Q: The target is 16S rRNA (guanine(966)-N(2))-methyltransferase RsmD, from Bacteria candidate phyla.

Target sequence: MIRLIGGDYKNHDIKTEHLLGKNTRPSSAIIRKSLFDLLGKIEGKRCLDLFAGSGVLGIEALSRKAKFVFFIDKDKSAIMQIKKNLNEMNFGNKSEVHNTDYRMALRALSKRNELFDIVFLDPPYRLTEAFDVINHIAGAGIMKKESVGVLLSNAKKHFGFENVEIIKDKLFTQTRITIFKGV

Starting binder sequence: QDEPISDEQFDRYYAEAEKIAKERKENGEFKKKRGGSAKEEEQAYPAALMELLFAALALAQNQ

Computed backbone of the complex, before any changes:
Amino acid sequence: MIRLIGGDYKNHDIKTEHLLGKNTRPSSAIIRKSLFDLLGKIEGKRCLDLFAGSGVLGIEALSRKAKFVFFIDKDKSAIMQIKKNLNEMNFGNKSEVHNTDYRMALRALSKRNELFDIVFLDPPYRLTEAFDVINHIAGAGIMKKESVGVLLSNAKKHFGFENVEIIKDKLFTQTRITIFKGV
Amino acid sequence: QDEPISDEQFDRYYAEAEKIAKERKENGEFKKKRGGSAKEEEQAYPAALMELLFAALALAQNQ
């Protein structure tokens, strides 16, 4: 169970049975609180949760009145559980959920001319592979100049991304939150 | 390993998924059911296209 920390569903627990025995961990409540405090206004925003996992980042955004959230994960069990949680919370009309690799998702979203205000990036990759993710996002053209990306990583040192303007960069013990302008 | 699908193959799968989804829309398969909203119908077509596409890509990657 993961507890939502803000918005209309504050203190609601979402089910995460699909994560039992997996080598992945959802972001902590402290990290999520800091992330959403740094983002500010979520109401009316279109968001992309590109490595959704538990879906907690996208669901937290919906609880905070995001207009619409796309959820992407290549793990089918994660996607099935995300769909169940969204339906239970009546977020079905404010979400779109797909089981696919992020590269395929970005290509499809680009062909649909989708634009996002906020993109959540909590990939299960090392930071060097996160550069590849950001490059694919730039190539897909799914962010506006005023959009923001949010990268969660375990990097101890900040690394610049080529042609990416970093707005905020904050380290909590072993989790780094990097907010960057649209690419 | 992670991306066996070429850009050309992706585009072919996308075009086929789009064709099928468009036929389903023309056949009224996305029309609002009793109590549904026009917004739900508007979003159903592109979502169905994506589901068709990703199902096809998944099959191709298992070959």

A: All structures and outcomes here come from computational prediction, and none is measured in an experiment.

Q: What happens when binder Phe10 changes to Asp and Leu53 to Phe?

A: The mutant is expected to be a much weaker binder. Phe10, in the binder's first helix, lies against target Met104, Arg107, Ala108 and Lys111, while Leu53, in the second, only grazes Ala108. The mutant has no reliable placement on the target. Trading a large nonpolar ring for a small charged group is a plausible cause, though Phe53 could also crowd the interface.

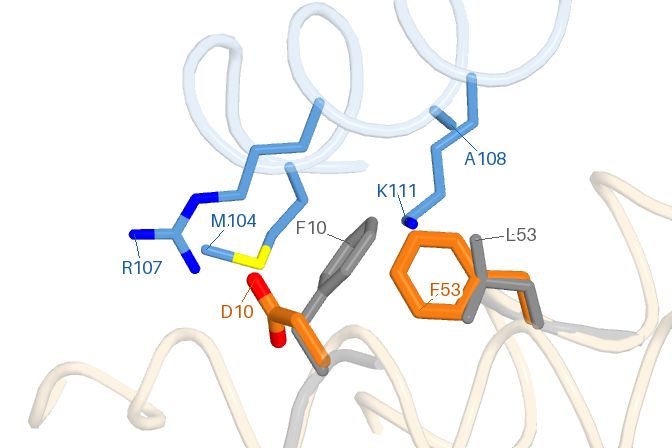
Phe10 to Asp and Leu53 to Phe are overlaid on the parent's pose near target Met104, Arg107, Ala108 and Lys111, with old side chains gray, new ones orange and target residues blue. The close-ups each come from a single predicted structure, whose polar contacts are dashed; the text follows the consensus of the predictions, so the two can differ.

Q: What about Met50 to Ile with Leu57 to Phe?

A: The pair is predicted to be strongly deleterious. Both sit in the binder's second helix, where Met50 reaches target His98, Ala108, Leu109 and Arg112, and Leu57 meets Met104. The mutant's pose is too uncertain to read. The shorter, branched Ile may fill its site poorly, or Phe57 may be too bulky.

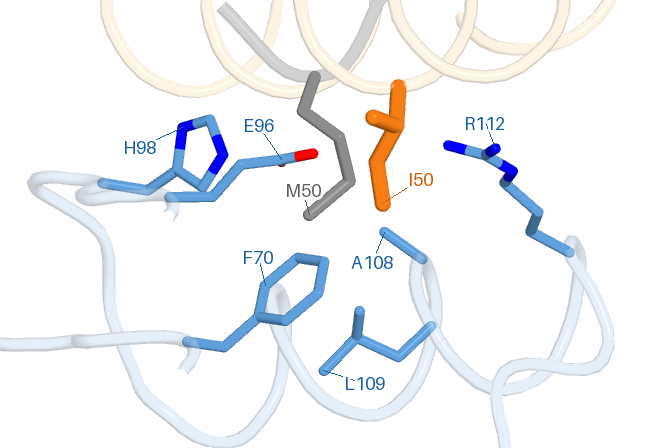
Met50 to Ile is shown with target Phe70, Glu96, His98, Ala108, Leu109 and Arg112.

Q: And Asp2 to Asn with Asp7 to Glu?

A: These changes are predicted to be neutral, so the parent stays. Binder position 2, in the N-terminal loop, has no lasting target contact either way. Asp7, in the first helix, forms a salt bridge with target Arg107, which the longer Glu only brushes. That bridge seems dispensable here.

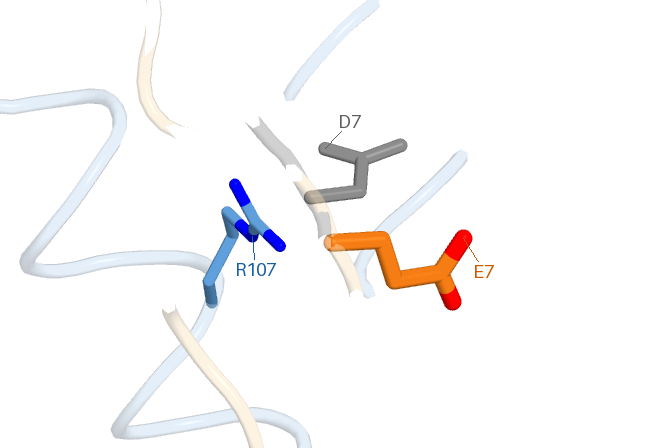
Asp7 to Glu is shown beside target Arg107.

Q: How does Tyr14 to Glu with Gln43 to Phe fare?

A: This mutant is expected to be a far weaker binder. Tyr14, in the binder's first helix, rests on target Lys111, and Gln43, in the second, lightly touches Phe68 and Asn93. No dependable pose emerges for the mutant. Losing the ring against the lysine's carbon chain may matter, but the effect of Phe43 cannot be separated from it.

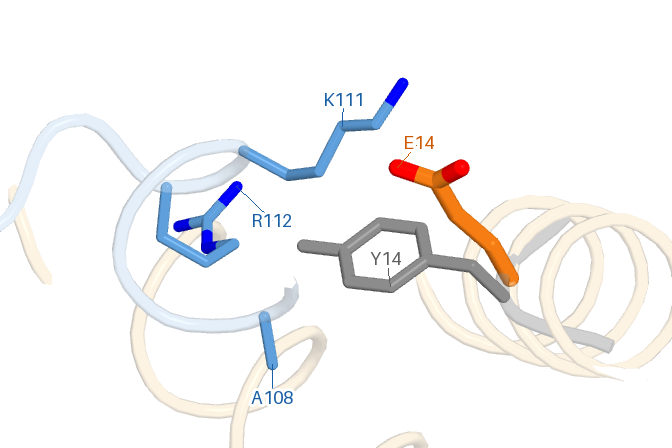
Tyr14 to Glu is shown near target Ala108, Lys111 and Arg112.

Q: What comes of Glu3 to Asp and Met50 to Phe?

A: The mutant is expected to be a stronger binder and becomes the parent. Glu3, in the binder's loop, has no stable contact, whereas Asp3 forms a salt bridge with target Arg107. Phe50 keeps methionine's partners, target His98, Ala108, Leu109 and Arg112, and its rigid ring may fill the space between them better. Backbone hydrogen bonds also appear from binder Ser6 to Arg107 and Pro46 to Arg112. Either change could account for the gain.

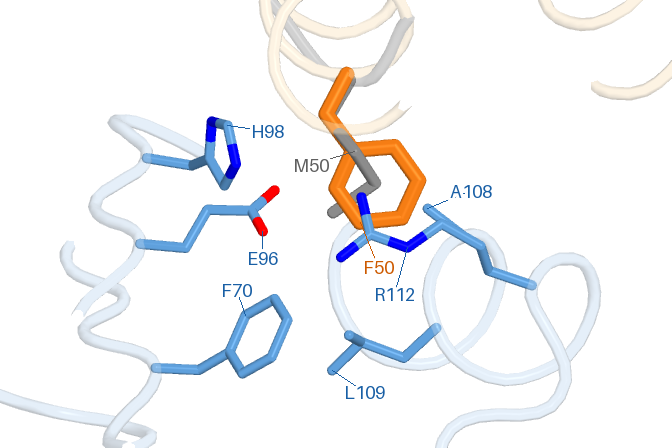
Met50 to Phe is shown among target Phe70, Glu96, His98, Ala108, Leu109 and Arg112.

Q: What does Asp2 to Pro do alone?

A: It is predicted to be neutral and is not kept. Asp2 has no consistent partner, and Pro2 only skims target Arg103, which fits a position at the fringe of the interface.

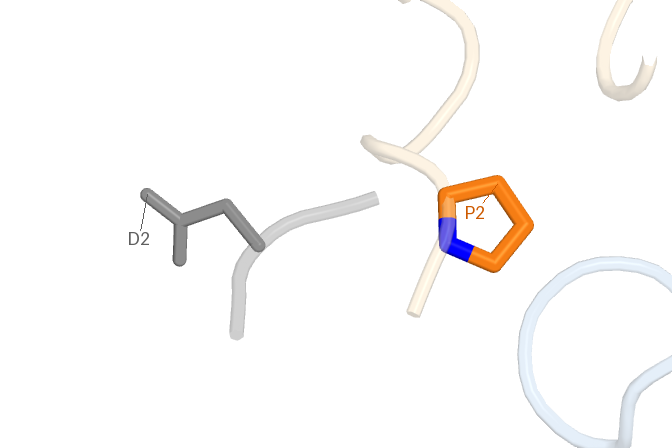
Asp2 to Pro is shown with the old binder overlaid on the new pose, and no target residue is near enough to draw.

Q: What about Phe10 to Glu with Asp11 to Gln?

A: Together they are predicted to be severely deleterious. They remove the binder's ring from target Met104, Arg107, Ala108 and Lys111, along with the charge that lets Asp11 form a salt bridge to Lys111. The mutant cannot be placed with confidence. An acid again looks like a poor substitute for Phe10 despite the basic neighbors, although the change at 11 may contribute.

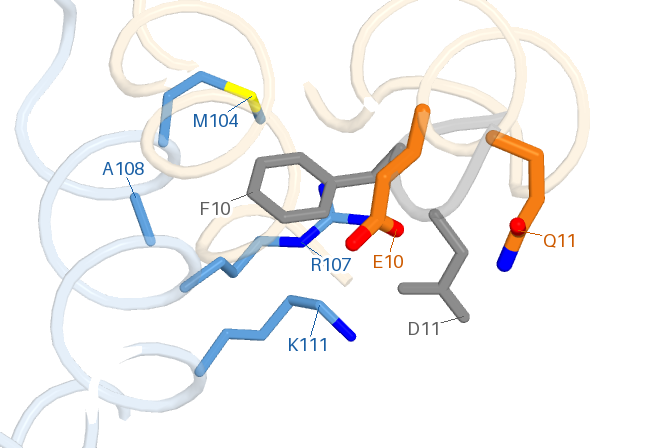
Phe10 to Glu and Asp11 to Gln are overlaid on the parent's pose near target Met104, Arg107, Ala108 and Lys111.

Q: And Tyr14 to Glu with Phe50 back to Met?

A: A much weaker binder is expected. Glu14 still lies against target Lys111 and adds a salt bridge to it, but the binder shifts. Met50 holds only Arg112, losing target His98, Ala108 and Leu109. Binder Asp11 switches from Lys111 to Arg107, and Ile5 and Ser6 lose their backbone hydrogen bonds to Arg107. Since Met50 sits well in the starting design, Glu14 is a suspect, though it is not isolated. A new salt bridge need not make up for disturbed packing.

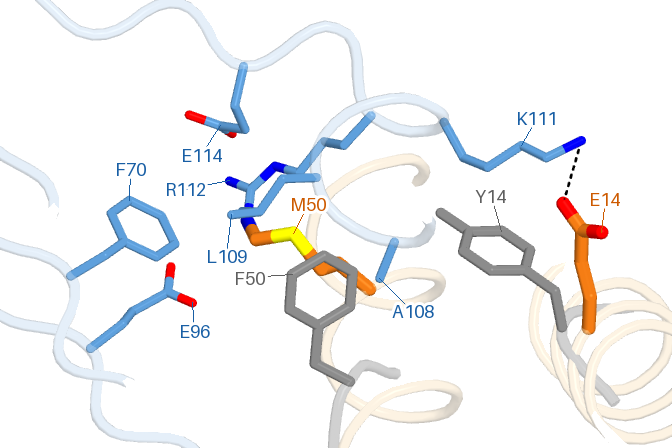
Phe50 to Met and Tyr14 to Glu are shown with target Phe70, Glu96, Ala108, Leu109, Lys111, Arg112 and Glu114.

Q: How about Phe10 to Arg with Gln43 to Asn?

A: The prediction is strongly deleterious, with no trustworthy pose. Arg would bring positive charge to where binder Phe10 meets target Arg107 and Lys111, and the shorter Asn may not reach target Phe68 as Gln43 does. Charges of either sign at position 10 now accompany large predicted losses, suggesting a need for a nonpolar group, though each comes with a second change.

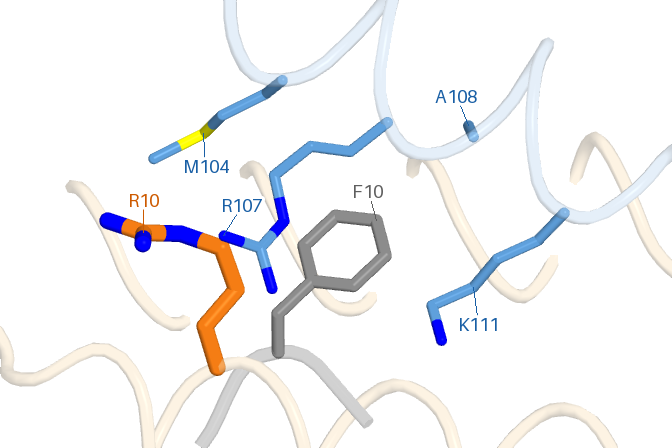
Phe10 to Arg is shown with target Met104, Arg107, Ala108 and Lys111.

Q: What follows from Gln43 to Met and Phe50 to His?

A: This mutant is expected to be a weaker binder. Met43 loses the contact with target Phe68. His50 leaves target His98, Ala108 and Leu109, touches Phe70, and hydrogen bonds to Glu96, Arg112 and Glu114. The binder's loop gains some packing on Met104, but Phe10 loses it, and the Asp11 bridge to Lys111 breaks. The polar ring seems to trade nonpolar packing for less useful hydrogen bonds, although Met43 may share the cost.

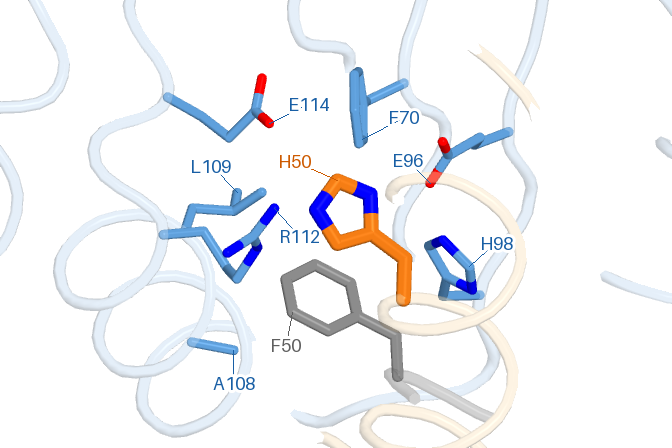
Phe50 to His is shown among target Phe70, Glu96, His98, Ala108, Leu109, Arg112 and Glu114.

Q: What is the effect of Pro46 to Lys?

A: It is predicted to be beneficial, and this mutant becomes the parent. Both residues lie against target Arg112 and make a backbone hydrogen bond to it, while binder Phe10 loses its contact with Lys111, so the contacts do not explain the gain. Proline strains helices, and replacing it may steady the binder's second helix.

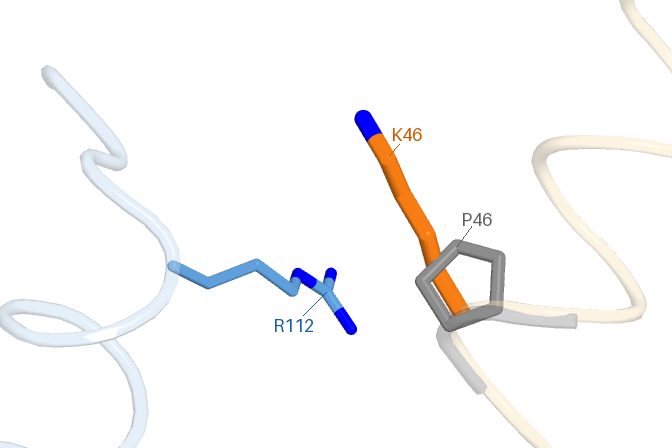
Pro46 to Lys is shown beside target Arg112.

Q: And Asp2 to Pro in this parent?

A: The change is again predicted to be neutral, and the parent stays. Neither residue keeps a target contact, so this loop position appears tolerant.

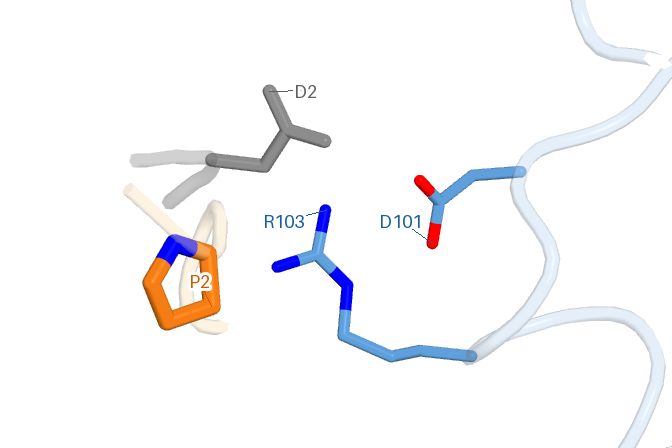
Asp2 to Pro is shown with target Asp101 and Arg103.

Q: What about Pro4 to Gly with Leu57 to Ala?

A: A stronger binder is expected, and both changes carry into the new parent. Binder position 4 has no persistent contact before or after, and Ala57 still meets target Met104. Elsewhere, Asp3 forms its salt bridge with target Arg107, Phe10 regains Lys111, and Gln43 hydrogen bonds to the backbone of target Gly92. A more flexible loop or less bulk beside Met104 may let the binder settle better.

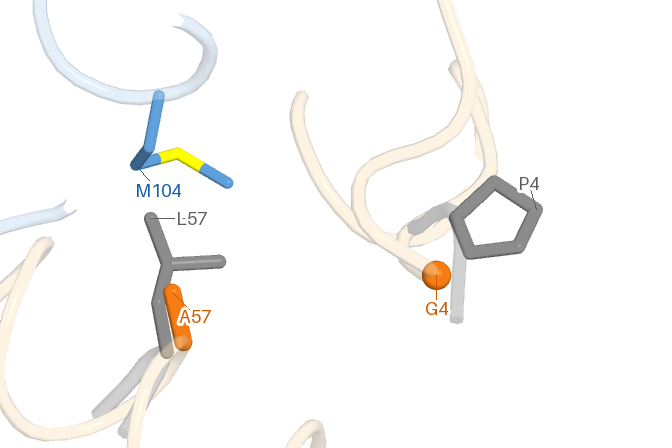
Leu57 to Ala and Pro4 to Gly are shown with target Met104.

Q: How do Gln1 to Gly and Phe54 to Val fare?

A: They are predicted to be highly deleterious. Gln1, at the binder's tip, leans on target Arg107, which Gly hardly reaches. Phe54, in the second helix, spans target His98, Thr100, Met104, Ala105 and Ala108, whereas Val keeps only Met104. Binder Phe50 and Leu53 pick up Ala105 and Ala108 respectively, apparently without compensating. The lost ring is the likelier cause, since Val is too small to cover this patch.

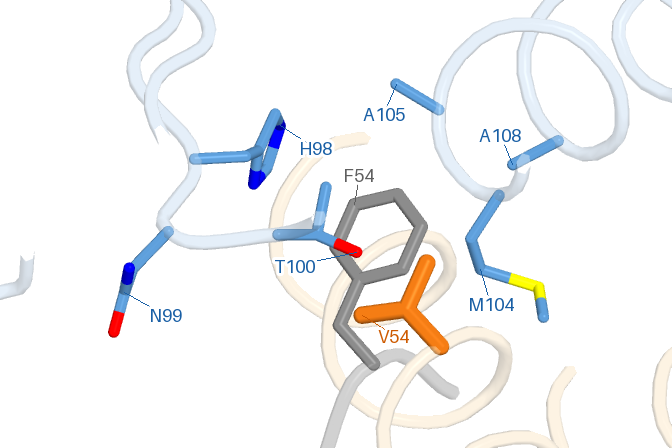
Phe54 to Val is shown with target His98, Asn99, Thr100, Met104, Ala105 and Ala108.

Q: What happens with Lys46 to Val and Glu51 to Leu?

A: The mutant is expected to be a far weaker binder. In the parent's second helix, Lys46 engages target Arg112, and Glu51 lies against His98 and hydrogen bonds to it. The mutant's position is unresolved. Leu cannot make that side-chain hydrogen bond and Val is a poor helix former, so either could be responsible.

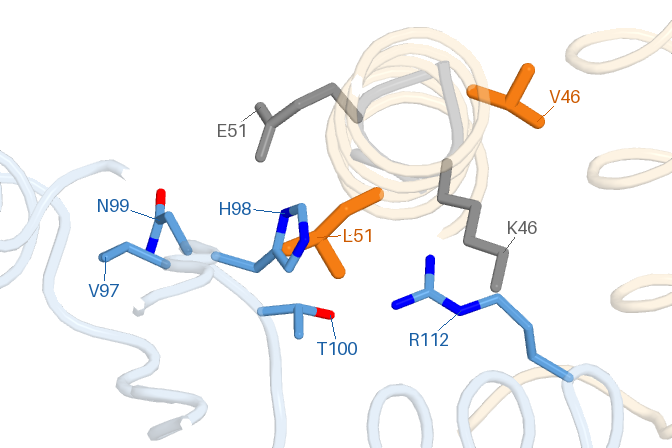
Glu51 to Leu and Lys46 to Val are overlaid on the parent's pose near target Val97, His98, Asn99, Thr100 and Arg112.

Q: And Ser6 to Val with Glu40 to Arg?

A: This pair is predicted to be deleterious. In the binder's loop, Val6 loses the backbone hydrogen bond that Ser6 makes with target Arg107. In the second helix, Glu40 hydrogen bonds to target Asn93, which Arg40 merely grazes, and Gln43 loses its bond to Gly92. Weakened polar contacts at both edges of the interface probably explain the drop.

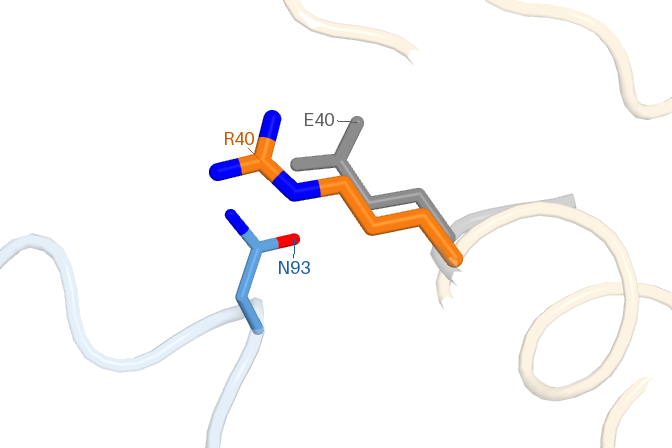
Glu40 to Arg is shown beside target Asn93.

Q: What about Tyr14 to Phe with Lys46 to Met?

A: A weaker binder is expected, so the parent stays. Phe14 keeps target Lys111 and adds Arg112. Met46 still touches Arg112 but loses the backbone hydrogen bond. Binder Gln43 lets go of target Gly92 and Asn93, and binder Lys39 approaches the like-charged target Lys67. These differences may outweigh the extra packing, but neither change is isolated.

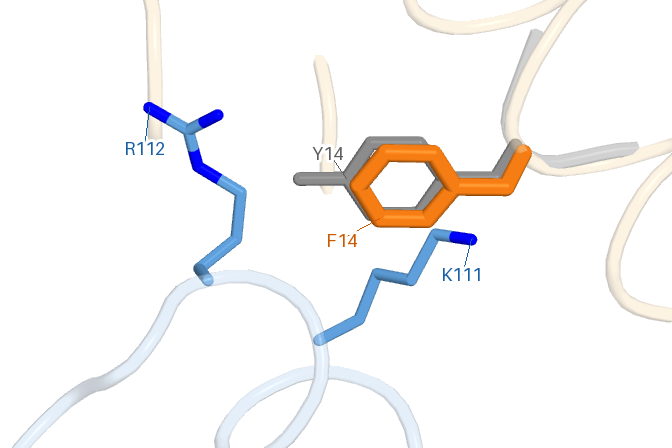
Tyr14 to Phe is shown with target Lys111 and Arg112.

Q: Which design is best overall?

A: The one combining Glu3 to Asp, Pro4 to Gly, Pro46 to Lys, Met50 to Phe and Leu57 to Ala. It is expected to be a much stronger binder than the starting design, and its interface is predicted with confidence.

Its sequence: QDDGISDEQFDRYYAEAEKIAKERKENGEFKKKRGGSAKEEEQAYKAALFELLFAAAALAQNQ

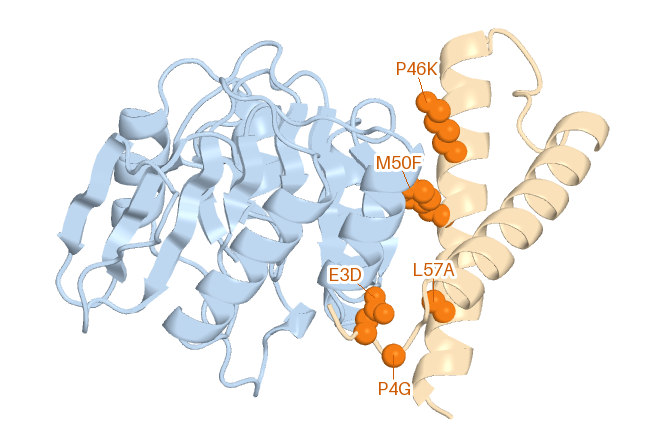
The final complex shows the target in pale blue and the binder in pale orange, with side chains that differ from the start as orange spheres.

Q: What does this target want from a binder?

A: The predictions favor an aromatic core against the target helix running through Met104 to Arg112 and the neighboring His98. Binder Phe10 covers Met104, Arg107, Ala108 and Lys111, while Phe50 and Phe54 pack between His98 and that helix. Tyr14 rests on Lys111.

Around this core, they favor binder acids at 3 and 11 facing target Arg107 and Lys111, and backbone hydrogen bonds to Arg107 and Arg112. Polar partners complete the rim: binder Glu40 for target Asn93, Gln43 for Gly92 and Ser95, and Glu51 for His98. Lys is preferred to Pro at binder position 46, Ala suffices at 57, position 2 is tolerant, and 7 accepts either acid.

They disfavor charge at binder position 10, Glu at 14, Ile or His at 50, a small side chain at 54, and nonpolar replacements for the polar rim. Most of these lessons come from paired changes, so the overall pattern is firmer than any single assignment.